The target is a DUF1488 family protein from Rhodoplanes serenus, or possibly one domain of it. Its site is a surface of strands and adjoining loops, with aromatic side chains among polar and charged ones. The binder was a 119-residue nanobody, numbered sequentially along its chain. All structures and binding outcomes here were computed, and none was measured in an experiment.

Target sequence: MTASLRFPNRSRYYDPTGRAVGFWAYDQAMEAAFFVAEGILRRLQPGMSTDEPSVLQAFDVHRDRIQAAAVKAYARGGSGAHALSDDDF

Starting nanobody: QVQLVESGGGLVQAGGSLRLSCTASGRTSSIYIMAWFRQAPGKEREFLATVTWPAGSVYYMDSVKGRFTISRDKGKNTVYLQMDSLKPEDTAVYYCTAITQRGRLSLYWGQGTQVTVSS

Structure prediction before any mutation:
Amino acid sequence: MTASLRFPNRSRYYDPTGRAVGFWAYDQAMEAAFFVAEGILRRLQPGMSTDEPSVLQAFDVHRDRIQAAAVKAYARGGSGAHALSDDDF
Amino acid sequence: QVQLVESGGGLVQAGGSLRLSCTASGRTSSIYIMAWFRQAPGKEREFLATVTWPAGSVYYMDSVKGRFTISRDKGKNTVYLQMDSLKPEDTAVYYCTAITQRGRLSLYWGQGTQVTVSS
Repeated sequence: MTASLRFPNRSRYYDPTGRAVGFWAYDQAMEAAFFVAEGILRRLQPGMSTDEPSVLQAFDVHRDRIQAAAVKAYARGGSGAHALSDDDF
Repeated sequence: QVQLVESGGGLVQAGGSLRLSCTASGRTSSIYIMAWFRQAPGKEREFLATVTWPAGSVYYMDSVKGRFTISRDKGKNTVYLQMDSLKPEDTAVYYCTAITQRGRLSLYWGQGTQVTVSS
């Protein structure tokens, strides 16, 4: 059986150094961290500008796809923190 | 490769304040993000606030916004959680976490510090 990854809140934050949006998910009692880079968000939402509100809005509009991609990234394994890739979409 | 030690927990009356600290040791130059979570008895662990390490950008969950403040001191490899206007429902074990980035991302947890808010 696959892990039951949950997204019980809609929190996310902008990381200006990495130019990515960070968010959290829960696998039973364990938390996992995820990042989706601005470049990936721009491919989901062509015409997205580079400012933080535009990047966060792109995340919010495409949240369902990003969460599905996080499930795929999580299944690839790792150490509790994951950067999404284009292949996860 | 990174060890995290929380401190500053204890017993406080409702309406009071506490300041939690979390100090990182080990390969601290790779720290990218630090965050605070808490776990109340019988509940799931709850994300509270985060700070990006290089830029110092902060984010808060609505449940603590306006009452809790996250900050960092890069020179001491320490993140703080200032907790004001404490309520009995803030009673929990508070955990520090760090995300490091050196080619790959890794997530580390502290052991937790107990905060008890009495009415």

Each round edited the working design, meaning the best nanobody so far, and was compared with it.

## Round 1: positions 99 and 105

I99T and L105A, both in CDR3, were predicted to impair binding severely, leaving no reliable pose. I99 had rested on the target's W24, A33 and F35, and L105 on its F35 and A81 to A83. Smaller side chains probably left this largely hydrophobic patch poorly covered.

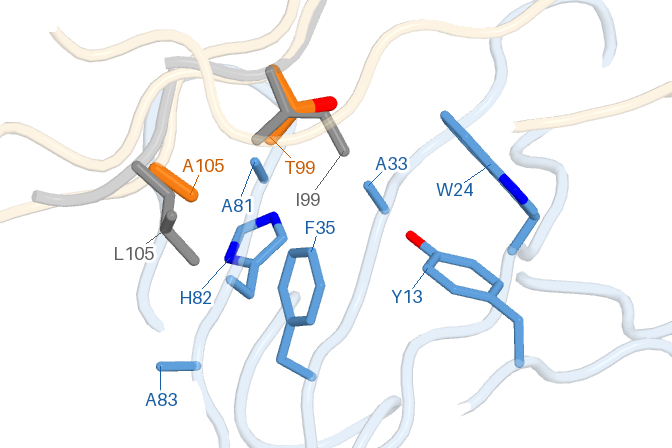
L105A and I99T overlaid on the earlier pose near target W24, F35 and A81, with old side chains gray, new ones orange and target residues blue. Throughout, dashed lines are the polar contacts of just the one model drawn; only those that persist from model to model count as bonds in the text.

## Round 2: positions 97, 104 and 107

With T97I, R104Y and L107W in CDR3, predicted binding fell sharply, and the model could not place the nanobody confidently. Only L107 had been firmly engaged, against the target's W24 and G80. Tryptophan may have been too bulky there, though the other edits could also have been responsible.

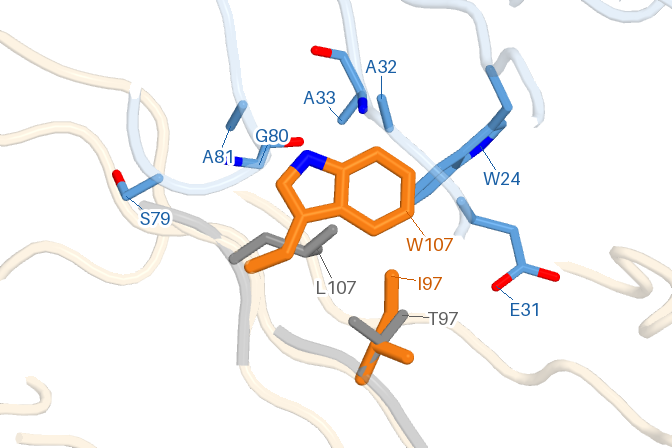
L107W and T97I overlaid on the earlier pose near target W24 and G80.

## Round 3: positions 55 and 58

The CDR2 edits A55I and V58T were predicted to improve binding, and both entered the working design. Isoleucine kept alanine's contact with the target's P16, perhaps covering the ring better, while position 58 stayed out of the interface. The contacts offered no clear explanation, since binder T52 and Y59 actually lost some packing.

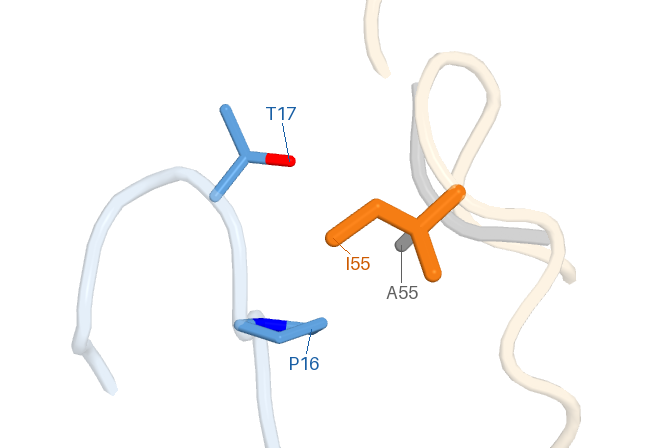
A55I beside target P16 and T17.

## Round 4: positions 52 and 101

T52F in CDR2 and Q101Y in CDR3 reduced predicted binding. Where threonine had only grazed the target, phenylalanine lay against its Y13, D15 and P16. However, binder F47, P54 and S57 lost contacts, and position 101 made no lasting ones before or after. The cost could not be assigned to either edit.

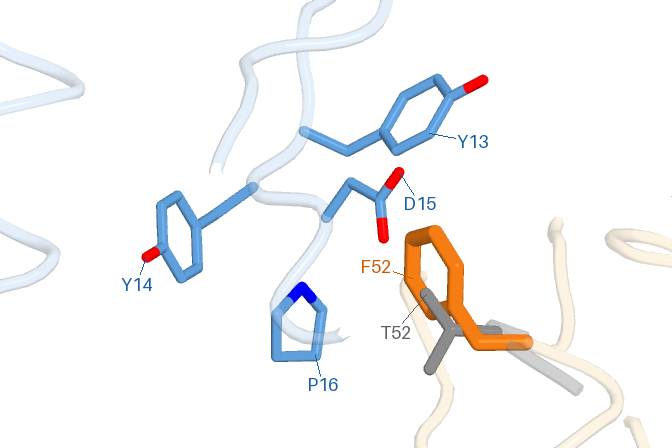
T52F beside target Y13 to P16.

## Round 5: positions 54 and 105

P54H in CDR2 with L105Q in CDR3 made the nanobody much less likely to bind, by the model. No dependable pose emerged. Proline had touched the target's T17, and leucine its F35 and A81 to A83. A polar amide plausibly suited the latter patch poorly, though histidine may have contributed.

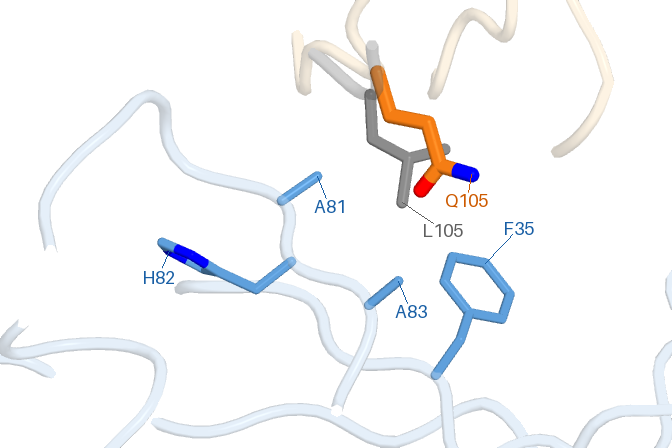
L105Q overlaid on the earlier pose near target F35 and A81 to A83.

## Round 6: positions 55, 59 and 99

Predicted binding dropped steeply with I55A and Y59M in CDR2 plus I99L in CDR3, and the pose became uncertain. I55A merely restored the starting residue. Y59 had lain on the target's Y13 and Y14 and hydrogen-bonded to its E52, using a ring and hydroxyl that methionine lacks. Leucine's different branching may also have spoiled the fit at 99.

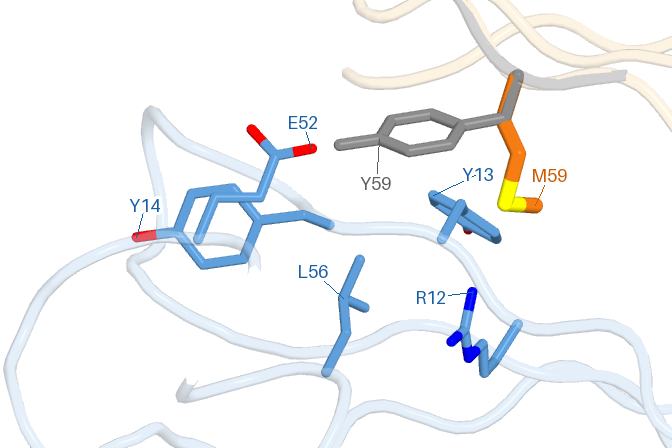
Y59M overlaid on the earlier pose near target Y13, Y14 and E52.

## Round 7: positions 32 and 35

Y32F and A35I in CDR1 were predicted to impair binding greatly, with no trustworthy pose. Binder Y32 had hydrogen-bonded to the target's D15 and the backbone of its G18, and phenylalanine has no hydroxyl to offer. Alternatively, isoleucine may have crowded a spot where alanine only brushed the target's W24.

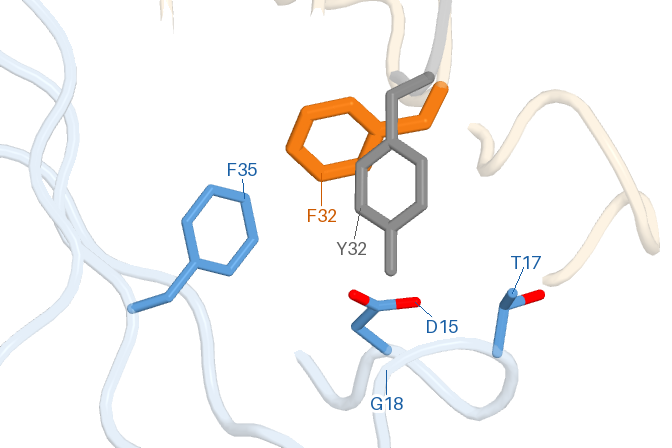
Y32F overlaid on the earlier pose near target D15, T17, G18 and F35.

## Round 8: positions 33, 52 and 54

I33L in CDR1, with T52F and P54E in CDR2, improved predicted binding, and all three were carried forward. F52 spread along the target's Y13 to P16, and framework F47 gained its Y13. L33 kept the target's F35 but left Y13, while E54 gave up proline's contact with T17. Since T52F had also appeared in round 4, its value probably depended on the accompanying edits.

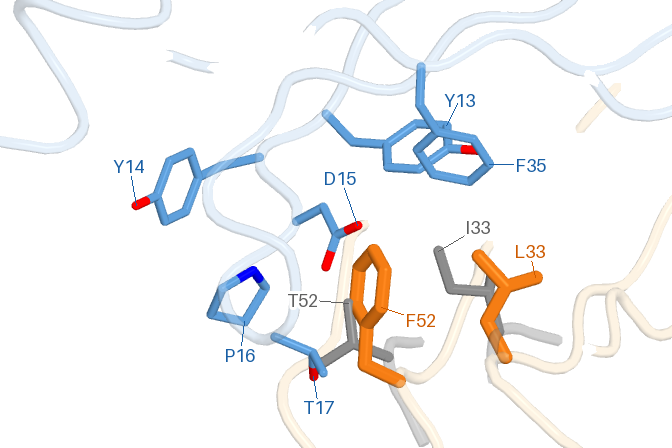
T52F and I33L near target Y13 to T17 and F35.

## Round 9: positions 57 and 107

By the model, S57Y in CDR2 and L107Y in CDR3 made binding less likely. Y57 settled on the target's P16 and hydrogen-bonded to its E52, while Y107 traded the target's W24 for A32, A33 and A81, keeping G80. Meanwhile, binder Y32 and L33 both came off the target's F35. The new contacts apparently did not make up for that loss.

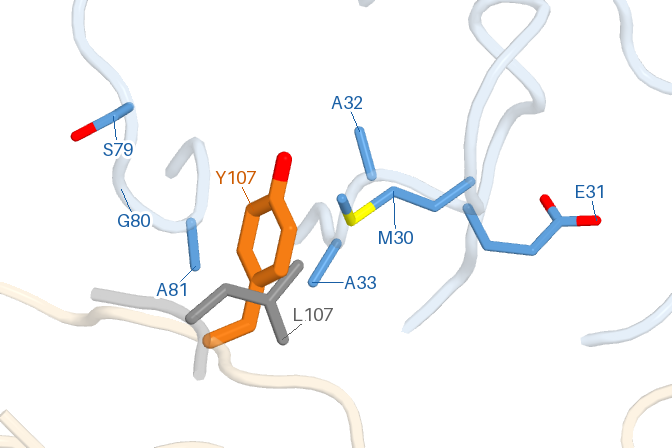
L107Y near target A32, A33, G80 and A81.

## Round 10: positions 33 and 52

Predicted binding was reduced by L33V in CDR1 and F52T in CDR2. Valine held the target's F35 and regained Y13, but threonine touched only D15 of the stretch phenylalanine had covered. Binder F47 also lost the target's Y13. This suggested that the ring at 52 was useful in this setting.

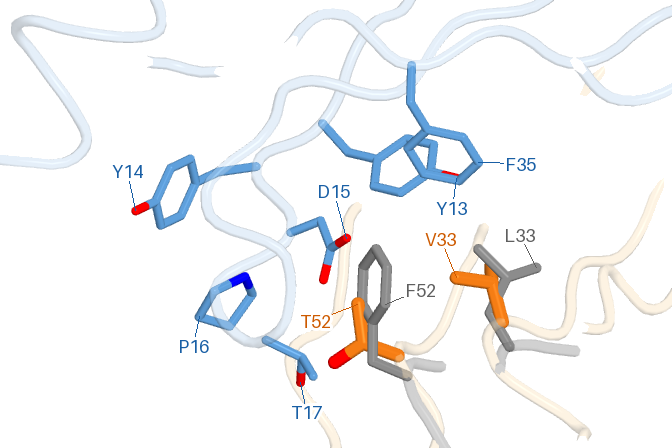
F52T and L33V near target Y13 to T17 and F35.

## Round 11: positions 105 and 106

The CDR3 pair L105W and S106G was predicted to improve binding and joined the working design. Tryptophan kept the target's F35 and A81, but lost H82, A83 and a backbone hydrogen bond to S79. Position 106 remained marginal, while binder Y59 gained the target's Y14 and L56. The broad indole may have suited F35, with glycine letting the loop adjust.

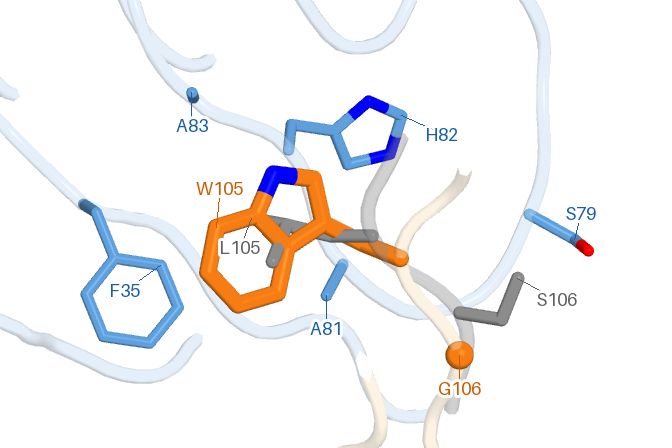
L105W and S106G near target F35, S79 and A81.

## Round 12: positions 32 and 50

Y32H in CDR1 and T50N in CDR2 lowered predicted binding. Histidine preserved the hydrogen bond to the target's D15 and the packing on T17 and F35, but missed the G18 backbone, probably because it is shorter. Asparagine still touched the target's Y13, although binder Y59 lost its hold on R12 and Y14.

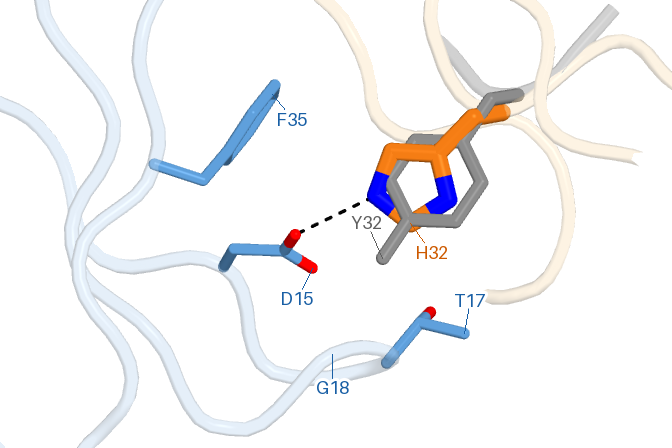
Y32H beside target D15, T17, G18 and F35.

## Round 13: positions 105 and 107

With W105L and L107R in CDR3, the nanobody was far less likely to bind, by the model, and had no credible pose. L107 had nestled against the target's E31 to A33 and G80. Leucine at 105 had been tolerated earlier, so a long, charged arginine in this mostly nonpolar spot was a plausible cause.

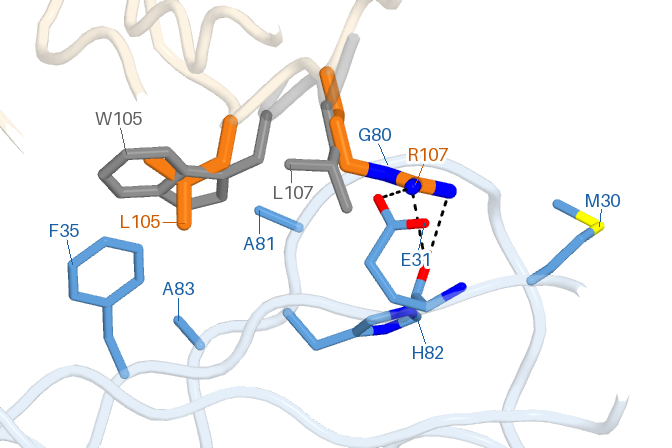
L107R and W105L near target E31, F35, G80 and A81.

## Round 14: positions 52 and 105

F52I in CDR2 and W105L in CDR3 brought a large fall in predicted binding. Isoleucine retained only the target's D15, and binder Y59 left its Y14 and L56. L105 recovered its old contacts with the target's H82, A83 and S79, so touching more residues was evidently no substitute for the two aromatic side chains.

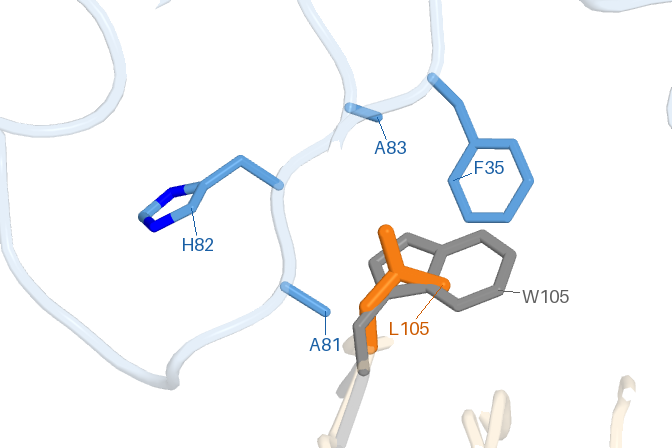
W105L beside target F35 and A81 to A83.

## Round 15: positions 52 and 54

The CDR2 edits F52I and E54I were predicted to impair binding. I52 again reached only the target's D15, and position 54 stayed clear of the target. The decline was smaller than in round 14, hinting that keeping W105 helped, although the variants also differed at 54.

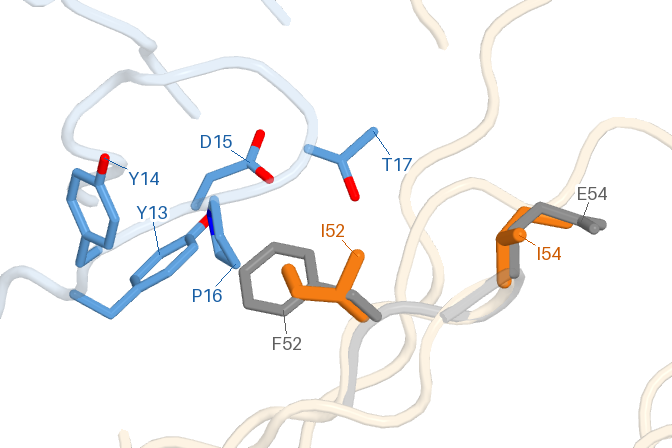
F52I and E54I near target Y13 to T17.

## Round 16: positions 52, 99 and 105

Predicted binding was greatly reduced by F52I in CDR2 with I99T and W105R in CDR3, and the model settled on no convincing pose. All three positions had supplied hydrophobic packing. Placing a hydroxyl and a charge beside the target's F35 probably compounded the loss of the ring at 52.

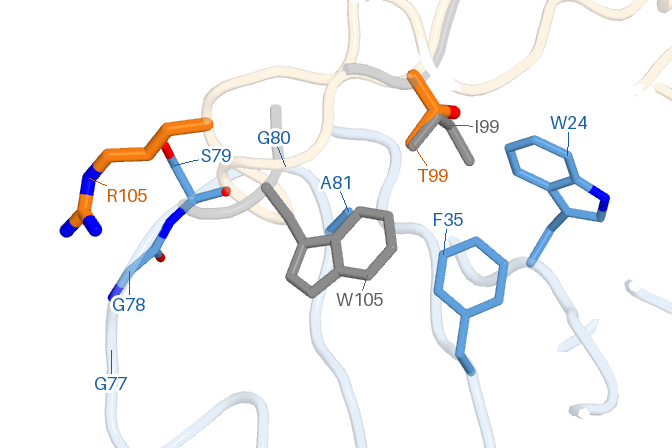
W105R and I99T overlaid on the earlier pose near target W24, F35 and A81.

## What this target wants

The best design came from round 11 and carried I33L, T52F, P54E, A55I, V58T, L105W and S106G. Its predicted binding was far better than the starting nanobody's, with a confidently modelled interface.

Final nanobody: QVQLVESGGGLVQAGGSLRLSCTASGRTSSIYLMAWFRQAPGKEREFLATVFWEIGSTYYMDSVKGRFTISRDKGKNTVYLQMDSLKPEDTAVYYCTAITQRGRWGLYWGQGTQVTVSS

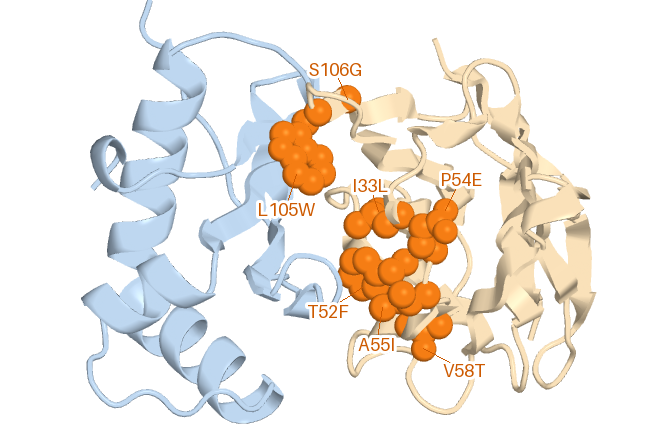
The final complex, with the target pale blue, the binder pale orange and side chains that differ from the start as orange spheres.

Edits always came in groups, so preferences at single positions are inferences. The predictions favor hydrophobic cover over the target's W24, F35 and neighboring alanines, supplied by binder L33, I99, W105 and L107. Along the target's Y13 to P16, they favor aromatic rings at binder 52 and 59, with I55 on the proline. Tyrosine at binder 32 suits the polar edge, reaching both D15 and the G18 backbone of the target.

The framework, never edited, also carries the modelled interface. Its F37 and F47 meet the target's W24, while its E44 and R45 form salt bridges with the target's R6 and E31.

The predictions argue against small or polar side chains at binder 99 and 105, bulky rings or arginine at 107, and giving up either tyrosine at 32 or 59. They also favor keeping phenylalanine at 52 once L33 and E54 are in place.